# Shaping a minibinder around a target methionine

A methionine on one of the target's helices sits at the heart of this site, met by both a strand and a helix of the binder. The target is a bacteriophage T5 Orf172 DNA-binding domain-containing protein from Alphaproteobacteria, and the binder has 63 residues.

Target sequence: MPKIFFTYVWGPPGDPCWPLTFGSKAARTQAKKALSEGDYVFTVGTKGEPTTAAYRGRVLGLYQVSSLEVNTVDYINQIETSGITERAASEFPYALHPISVWEITSADNVFSRLVGPLTGAHHLRAQSTVVELDPGASAPLLALERRPVTLAEPKTLLGRGLVAQKNSKLAPKHEGEFRGRFGDHAVWFVYALALKDQRGRDLAFKIGYANDPAIRLAAYQAPMAAEVTGLTWDLALKQPTGSEDEARRIEQALLAHFAKHRLASNGEIIKGPSQSDIMSTMAVILRKN

Starting binder: MISKKDLLEVYVDIDGIILQSIFRKDEEGLKKLREFVKKFIDDADYIYAIDYKGNIKFLKKKD

That methionine is M279. Nearby, the binder's second strand pairs with the target strand carrying A236. Every structure and outcome here is computed, not measured. Each variant is built on the working design, the best so far, and compared with it.

## Y to W at position 11, R to K at position 24

Problem: Binder Y11 rests on target L157. Binder R24 lies against target K196, hydrogen-bonds to T232 and forms a salt bridge with D234. True or false: these substitutions are predicted to cost binding.

Solution: True, and heavily. No reliable pose emerges, so although both substitutions are conservative, the loss cannot be traced to either.

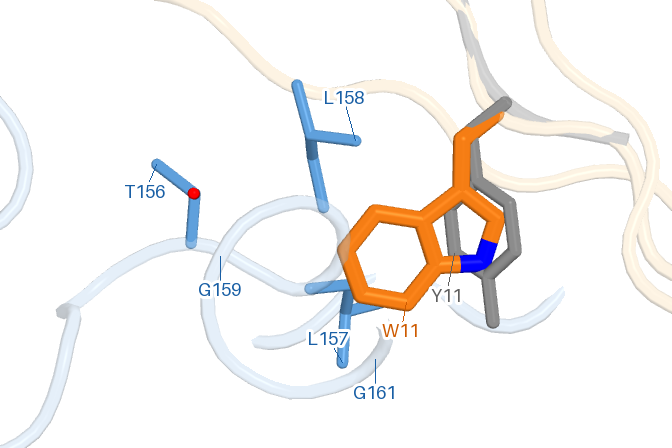
Y to W at position 11, overlaid on the earlier pose near target T156, L157 and L158, with the old side chain gray, the new one orange and target residues blue. In every panel, a dashed line is a polar contact in that particular model; some don't hold up in repeat predictions, and the text doesn't count them.

## R to Q at position 24, K to L at position 39, N to Q at position 55

Problem: Binder R24 pairs with target D234, while K39, on the binder's first helix, touches target S276 and pairs with D277. Binder N55 has no steady contact. Is affinity expected to increase?

Solution: No, a decrease is expected, and the binder's placement is uncertain. Removing the charges behind both salt bridges is a plausible cause.

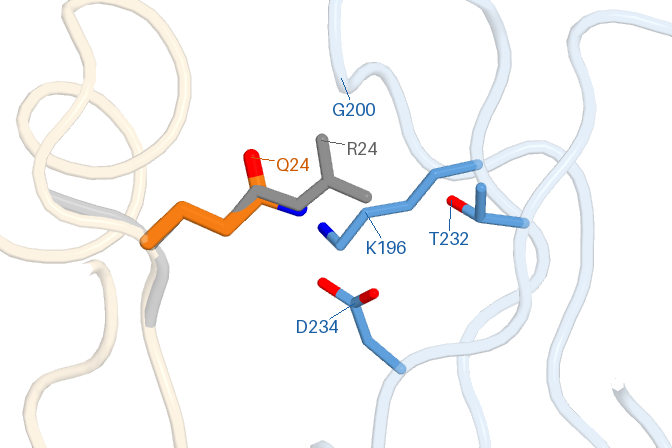
R to Q at position 24, overlaid on the earlier pose near target K196, T232 and D234.

## L to R at position 19, F to M at position 36

Problem: Binder L19, on the second strand, nestles against target M279, M282 and A283. Binder F36 meets M279 from the first helix. Would these substitutions likely compromise the hold?

Solution: Yes, the predicted hold is far weaker, with no dependable pose. Burying a charge among nonpolar residues may be costly, though position 36 could contribute.

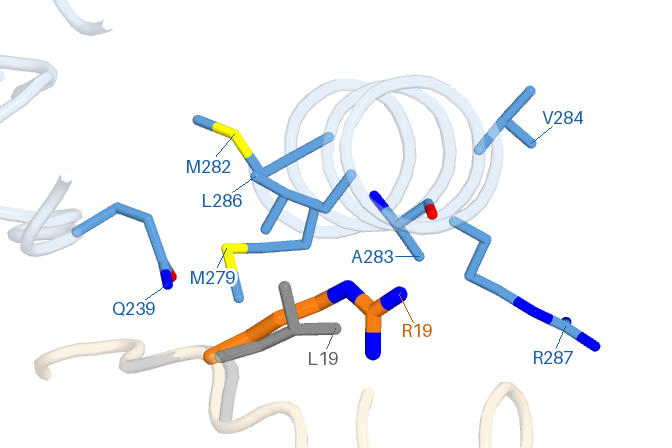
L to R at position 19, overlaid on the earlier pose near target M279, M282 and A283.

## L to F at position 19, F to S at position 23, R to A at position 24

Problem: Binder L19 sits on the target's methionines, F23 on target Q275, and R24 beside target D234. Would I regret ordering this variant?

Solution: Probably, as predicted binding is much worse. Without a trustworthy pose, crowding at position 19 and lost contacts at 23 and 24 all remain possible causes.

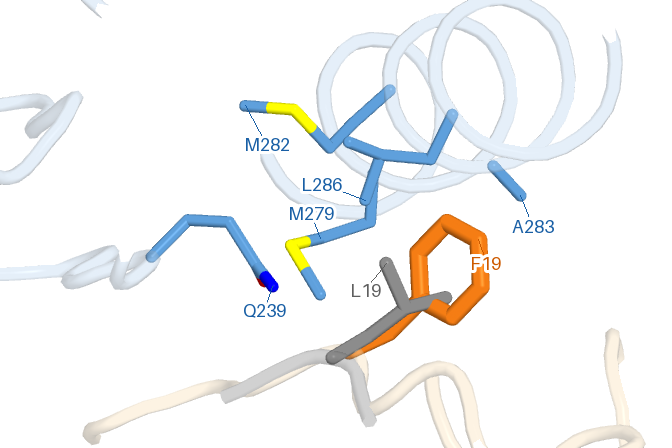
L to F at position 19, overlaid on the earlier pose near target M279, M282 and A283.

## K to V at position 39, F to Y at position 40, Y to W at position 48

Problem: Binder K39 pairs with target D277, F40 covers target M279 and S280, and Y48 grazes target L157. How does this variant fare?

Solution: Far worse, by prediction, and it finds no clear pose. Valine cannot form the salt bridge and suits helices poorly, but either larger aromatic might also interfere.

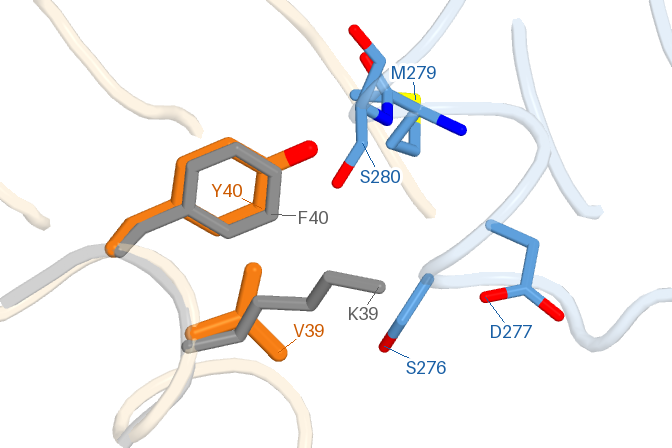
F to Y at position 40 and K to V at position 39, overlaid on the earlier pose near target S276, D277, M279 and S280.

## D to Y at position 13

Problem: Binder D13, on the first strand, has no steady partner. Does tyrosine help or harm predicted binding?

Solution: Neither, really, so it is not kept. Y13 reaches target I76 and K155. As the pose shifts, binder Y46 and Y48 meet target I76 and V73, while binder F40 leaves target S280. Gains and losses may cancel.

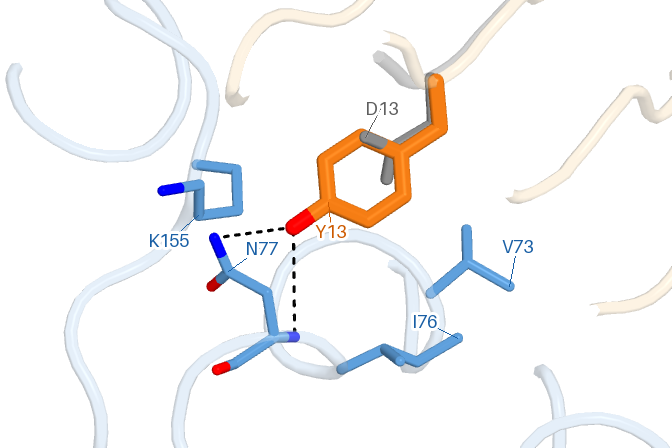
D to Y at position 13, with the old binder overlaid on the new pose near target I76 and K155.

## D to Q at position 13, F to Y at position 36, K to E at position 62

Problem: Binder F36 touches target M279, while binder D13 and K62 lack steady contacts. True or false: this variant is predicted to lose binding.

Solution: False; modelled binding stays about level, and the working design stands. Q13 touches target L158, Y36 adds target S276, and E62 forms salt bridges with target K25 and R28. The shifted pose takes binder S21 off M279, perhaps offsetting these additions.

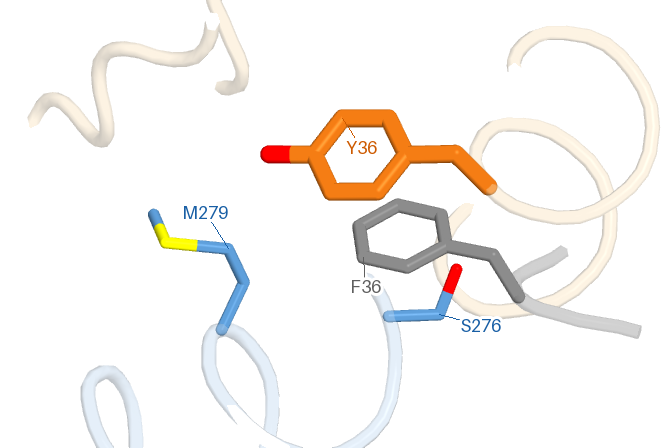
F to Y at position 36, with target S276 and M279.

## Q to F at position 20

Problem: Binder Q20, on the second strand, only brushes target L157, L237, K238, Q239 and M279. Is phenylalanine expected to increase affinity?

Solution: No, a decrease is expected, and the pose is unresolved. Light contact with many neighbours may signal a space too tight for a ring.

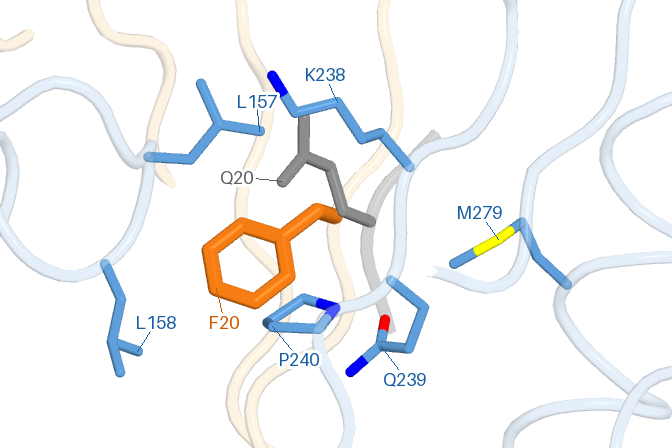
Q to F at position 20, with target L157, K238, Q239 and M279.

## I to P at position 17

Problem: Binder I17, on the second strand, leans on target L286 and R287. Would proline likely compromise the hold?

Solution: Yes, severely in the prediction, which yields no firm pose. Proline lacks a backbone NH and may distort the strand while giving up isoleucine's packing.

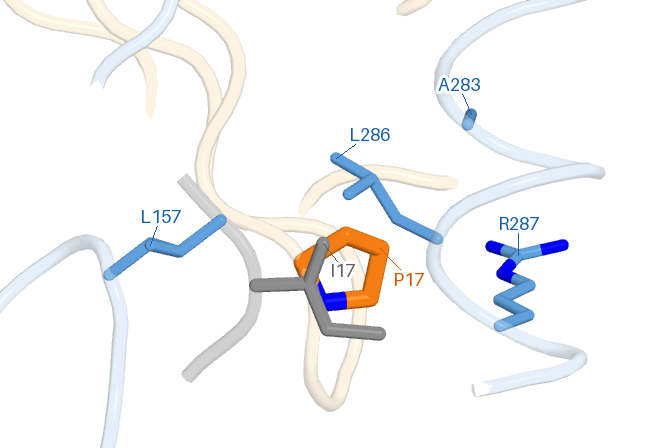
I to P at position 17, with target A283, L286 and R287.

## Q to R at position 20

Problem: Binder Q20 lightly touches the target strand around K238. Would I regret ordering arginine here?

Solution: Probably; predicted binding gets worse and no convincing pose appears. As with phenylalanine, bulk may be the trouble, perhaps compounded by positive charge near K238.

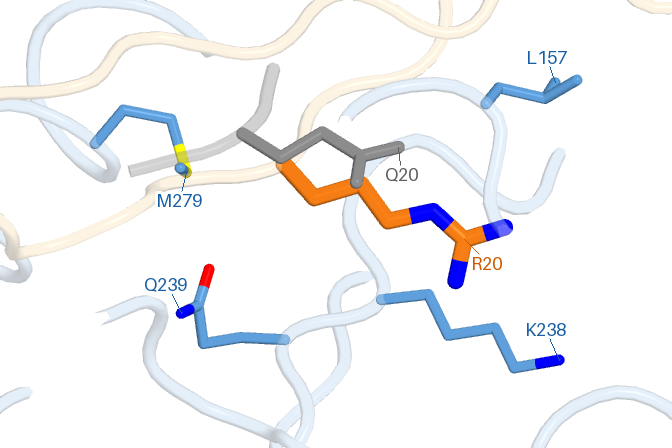
Q to R at position 20, with target L157, K238, Q239 and M279.

## I to V at position 17, Y to F at position 48, G to Y at position 54

Problem: Binder I17 contacts target L286 and R287, Y48 skims target L157, and G54 has no steady contact. How does this variant compare?

Solution: It is predicted to fare far worse, with its placement in doubt. Valine may fall short of L286, or replacing glycine may strain the fold; the effects cannot be separated.

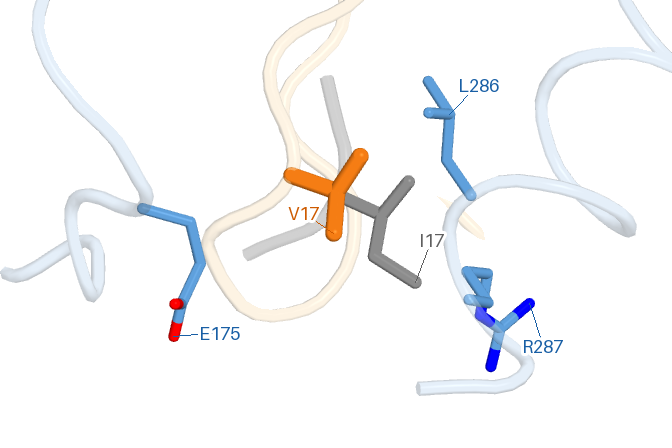
I to V at position 17, with target L286 and R287.

## I to V at position 18, Q to S at position 20, Y to L at position 48

Problem: Binder I18 hydrogen-bonds through its backbone to target Q239, Q20 brushes that same strand, and Y48 grazes target L157. Do these substitutions help or harm?

Solution: Neither, by prediction, and they are set aside. In a shifted pose, V18 keeps the bond and touches target L158, while S20 hydrogen-bonds with target K238 and Q239. L48 remains marginal. A small residue seems to fit position 20 where larger ones do not.

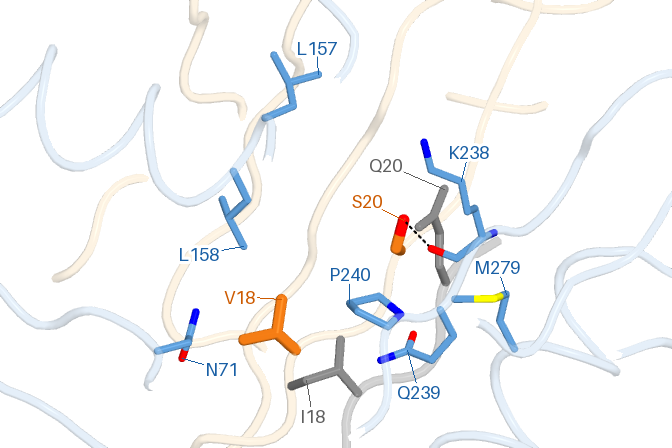
Q to S at position 20 and I to V at position 18, with target L158, K238 and Q239.

## R to L at position 24

Problem: Binder R24 bonds with target T232 and D234 but lies near the like charge of K196. True or false: leucine is predicted to cost binding.

Solution: True, and the pose becomes uncertain. This lone substitution suggests that arginine's polar bonds outweigh any repulsion. The earlier lysine variant hints that charge alone may not suffice, though it also changed position 11.

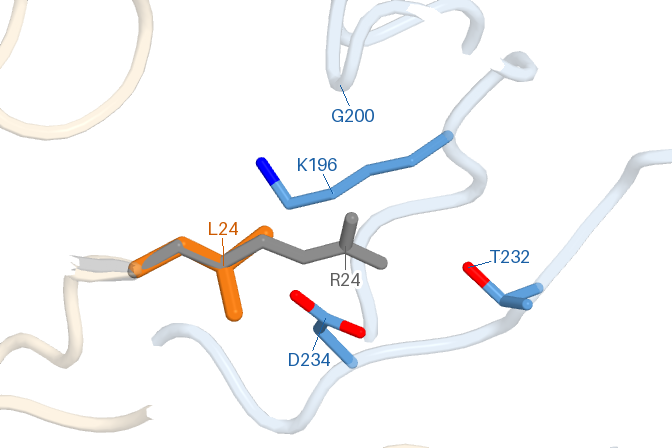
R to L at position 24, overlaid on the earlier pose near target K196, T232 and D234.

## K to N at position 32

Problem: Binder K32, on the first helix, forms a salt bridge with target D202 and a hydrogen bond to the backbone of G200, close to positively charged K196. Is asparagine expected to increase affinity?

Solution: Yes, an increase is expected, and this becomes the working design. The pose shifts and N32 hydrogen-bonds to D202. A neutral amide plausibly keeps that partner while escaping repulsion from K196.

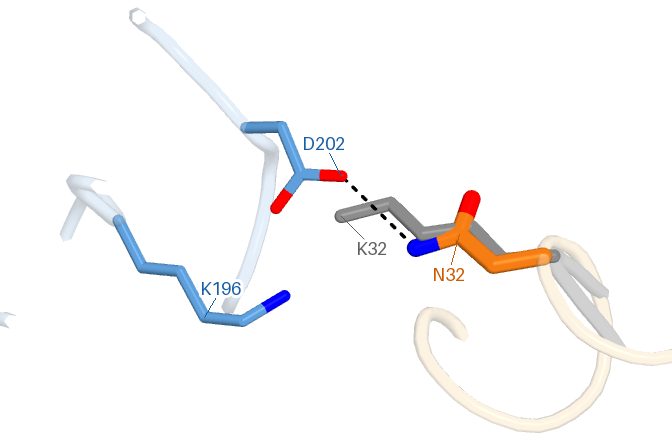
K to N at position 32, with the old binder overlaid on the new pose near target K196 and D202.

## F to Y at position 23, I to V at position 50

Problem: Binder F23 lies against target Q275, while I50, on the third strand, has no steady contact. Would these substitutions likely compromise the hold?

Solution: Unlikely; the predicted hold tightens, and both join N32 in the working design. Y23 stays on Q275 and V50 still lacks a partner. The pose shifts, with binder K39 gaining a hydrogen bond to target S276 and binder S21 losing one to Q275. These contacts do not clearly explain the gain.

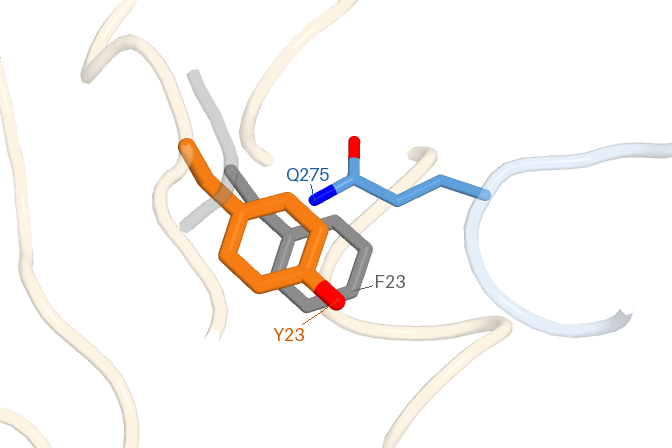
F to Y at position 23, with target Q275.

## I to V at position 2, I to V at position 18, F to L at position 36

Problem: Binder I2 grazes target D234, I18 now touches target K155 as well as bonding to Q239, and F36 rests on target M279. Would I regret ordering this variant?

Solution: No, predicted binding improves, and all are kept. The smaller side chains retain the same partners, while the shifted pose drops hydrogen bonds from binder R24 to target T232 and binder K39 to target S276. The surfaces may settle together more easily, but no single substitution can be credited.

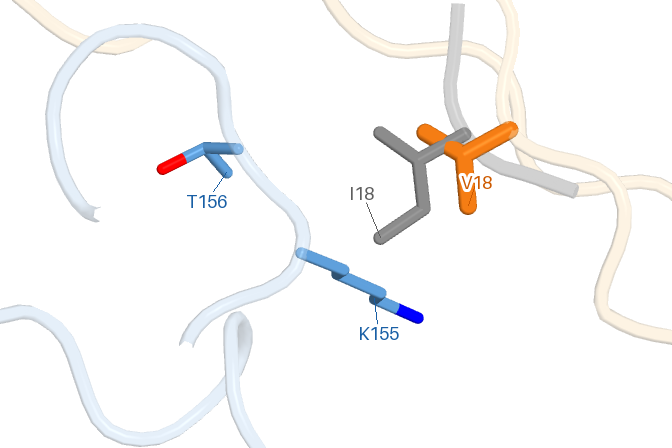
I to V at position 18, with target K155 and T156.

## The resulting design

The best design carries V2, V18, Y23, N32, L36 and V50. It is predicted to bind far better than the start, with a confidently modelled interface.

Final binder: MVSKKDLLEVYVDIDGIVLQSIYRKDEEGLKNLRELVKKFIDDADYIYAVDYKGNIKFLKKKD

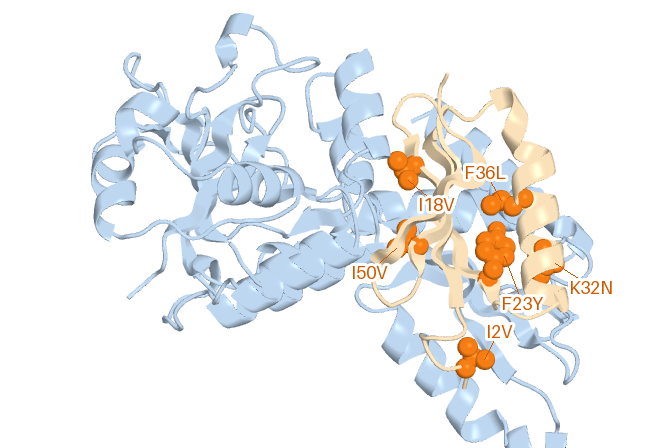
The whole final complex, with the target pale blue, the binder pale orange and the changed side chains as orange spheres.

## What this target wants

The predictions favor a binder strand whose backbone bonds to target A236 through position 22 and to Q239 through positions 18 and 20. They favor nonpolar packing along the target's M279 helix: binder I17 on L286 and R287, L19 on M282 and A283, and L36 and F40 on M279. An aromatic at binder position 23 covers target Q275.

Around this core, they favor binder R24 paired with target D234, binder K39 with target D277, and neutral asparagine at position 32 to meet target D202 beside K196.

They disfavor proline at position 17, bulky residues at position 20 and replacing R24. Variants that alter L19 or K39 also fare worse, though always alongside other substitutions. Extra peripheral contacts, such as those from position 13, bring no predicted gain.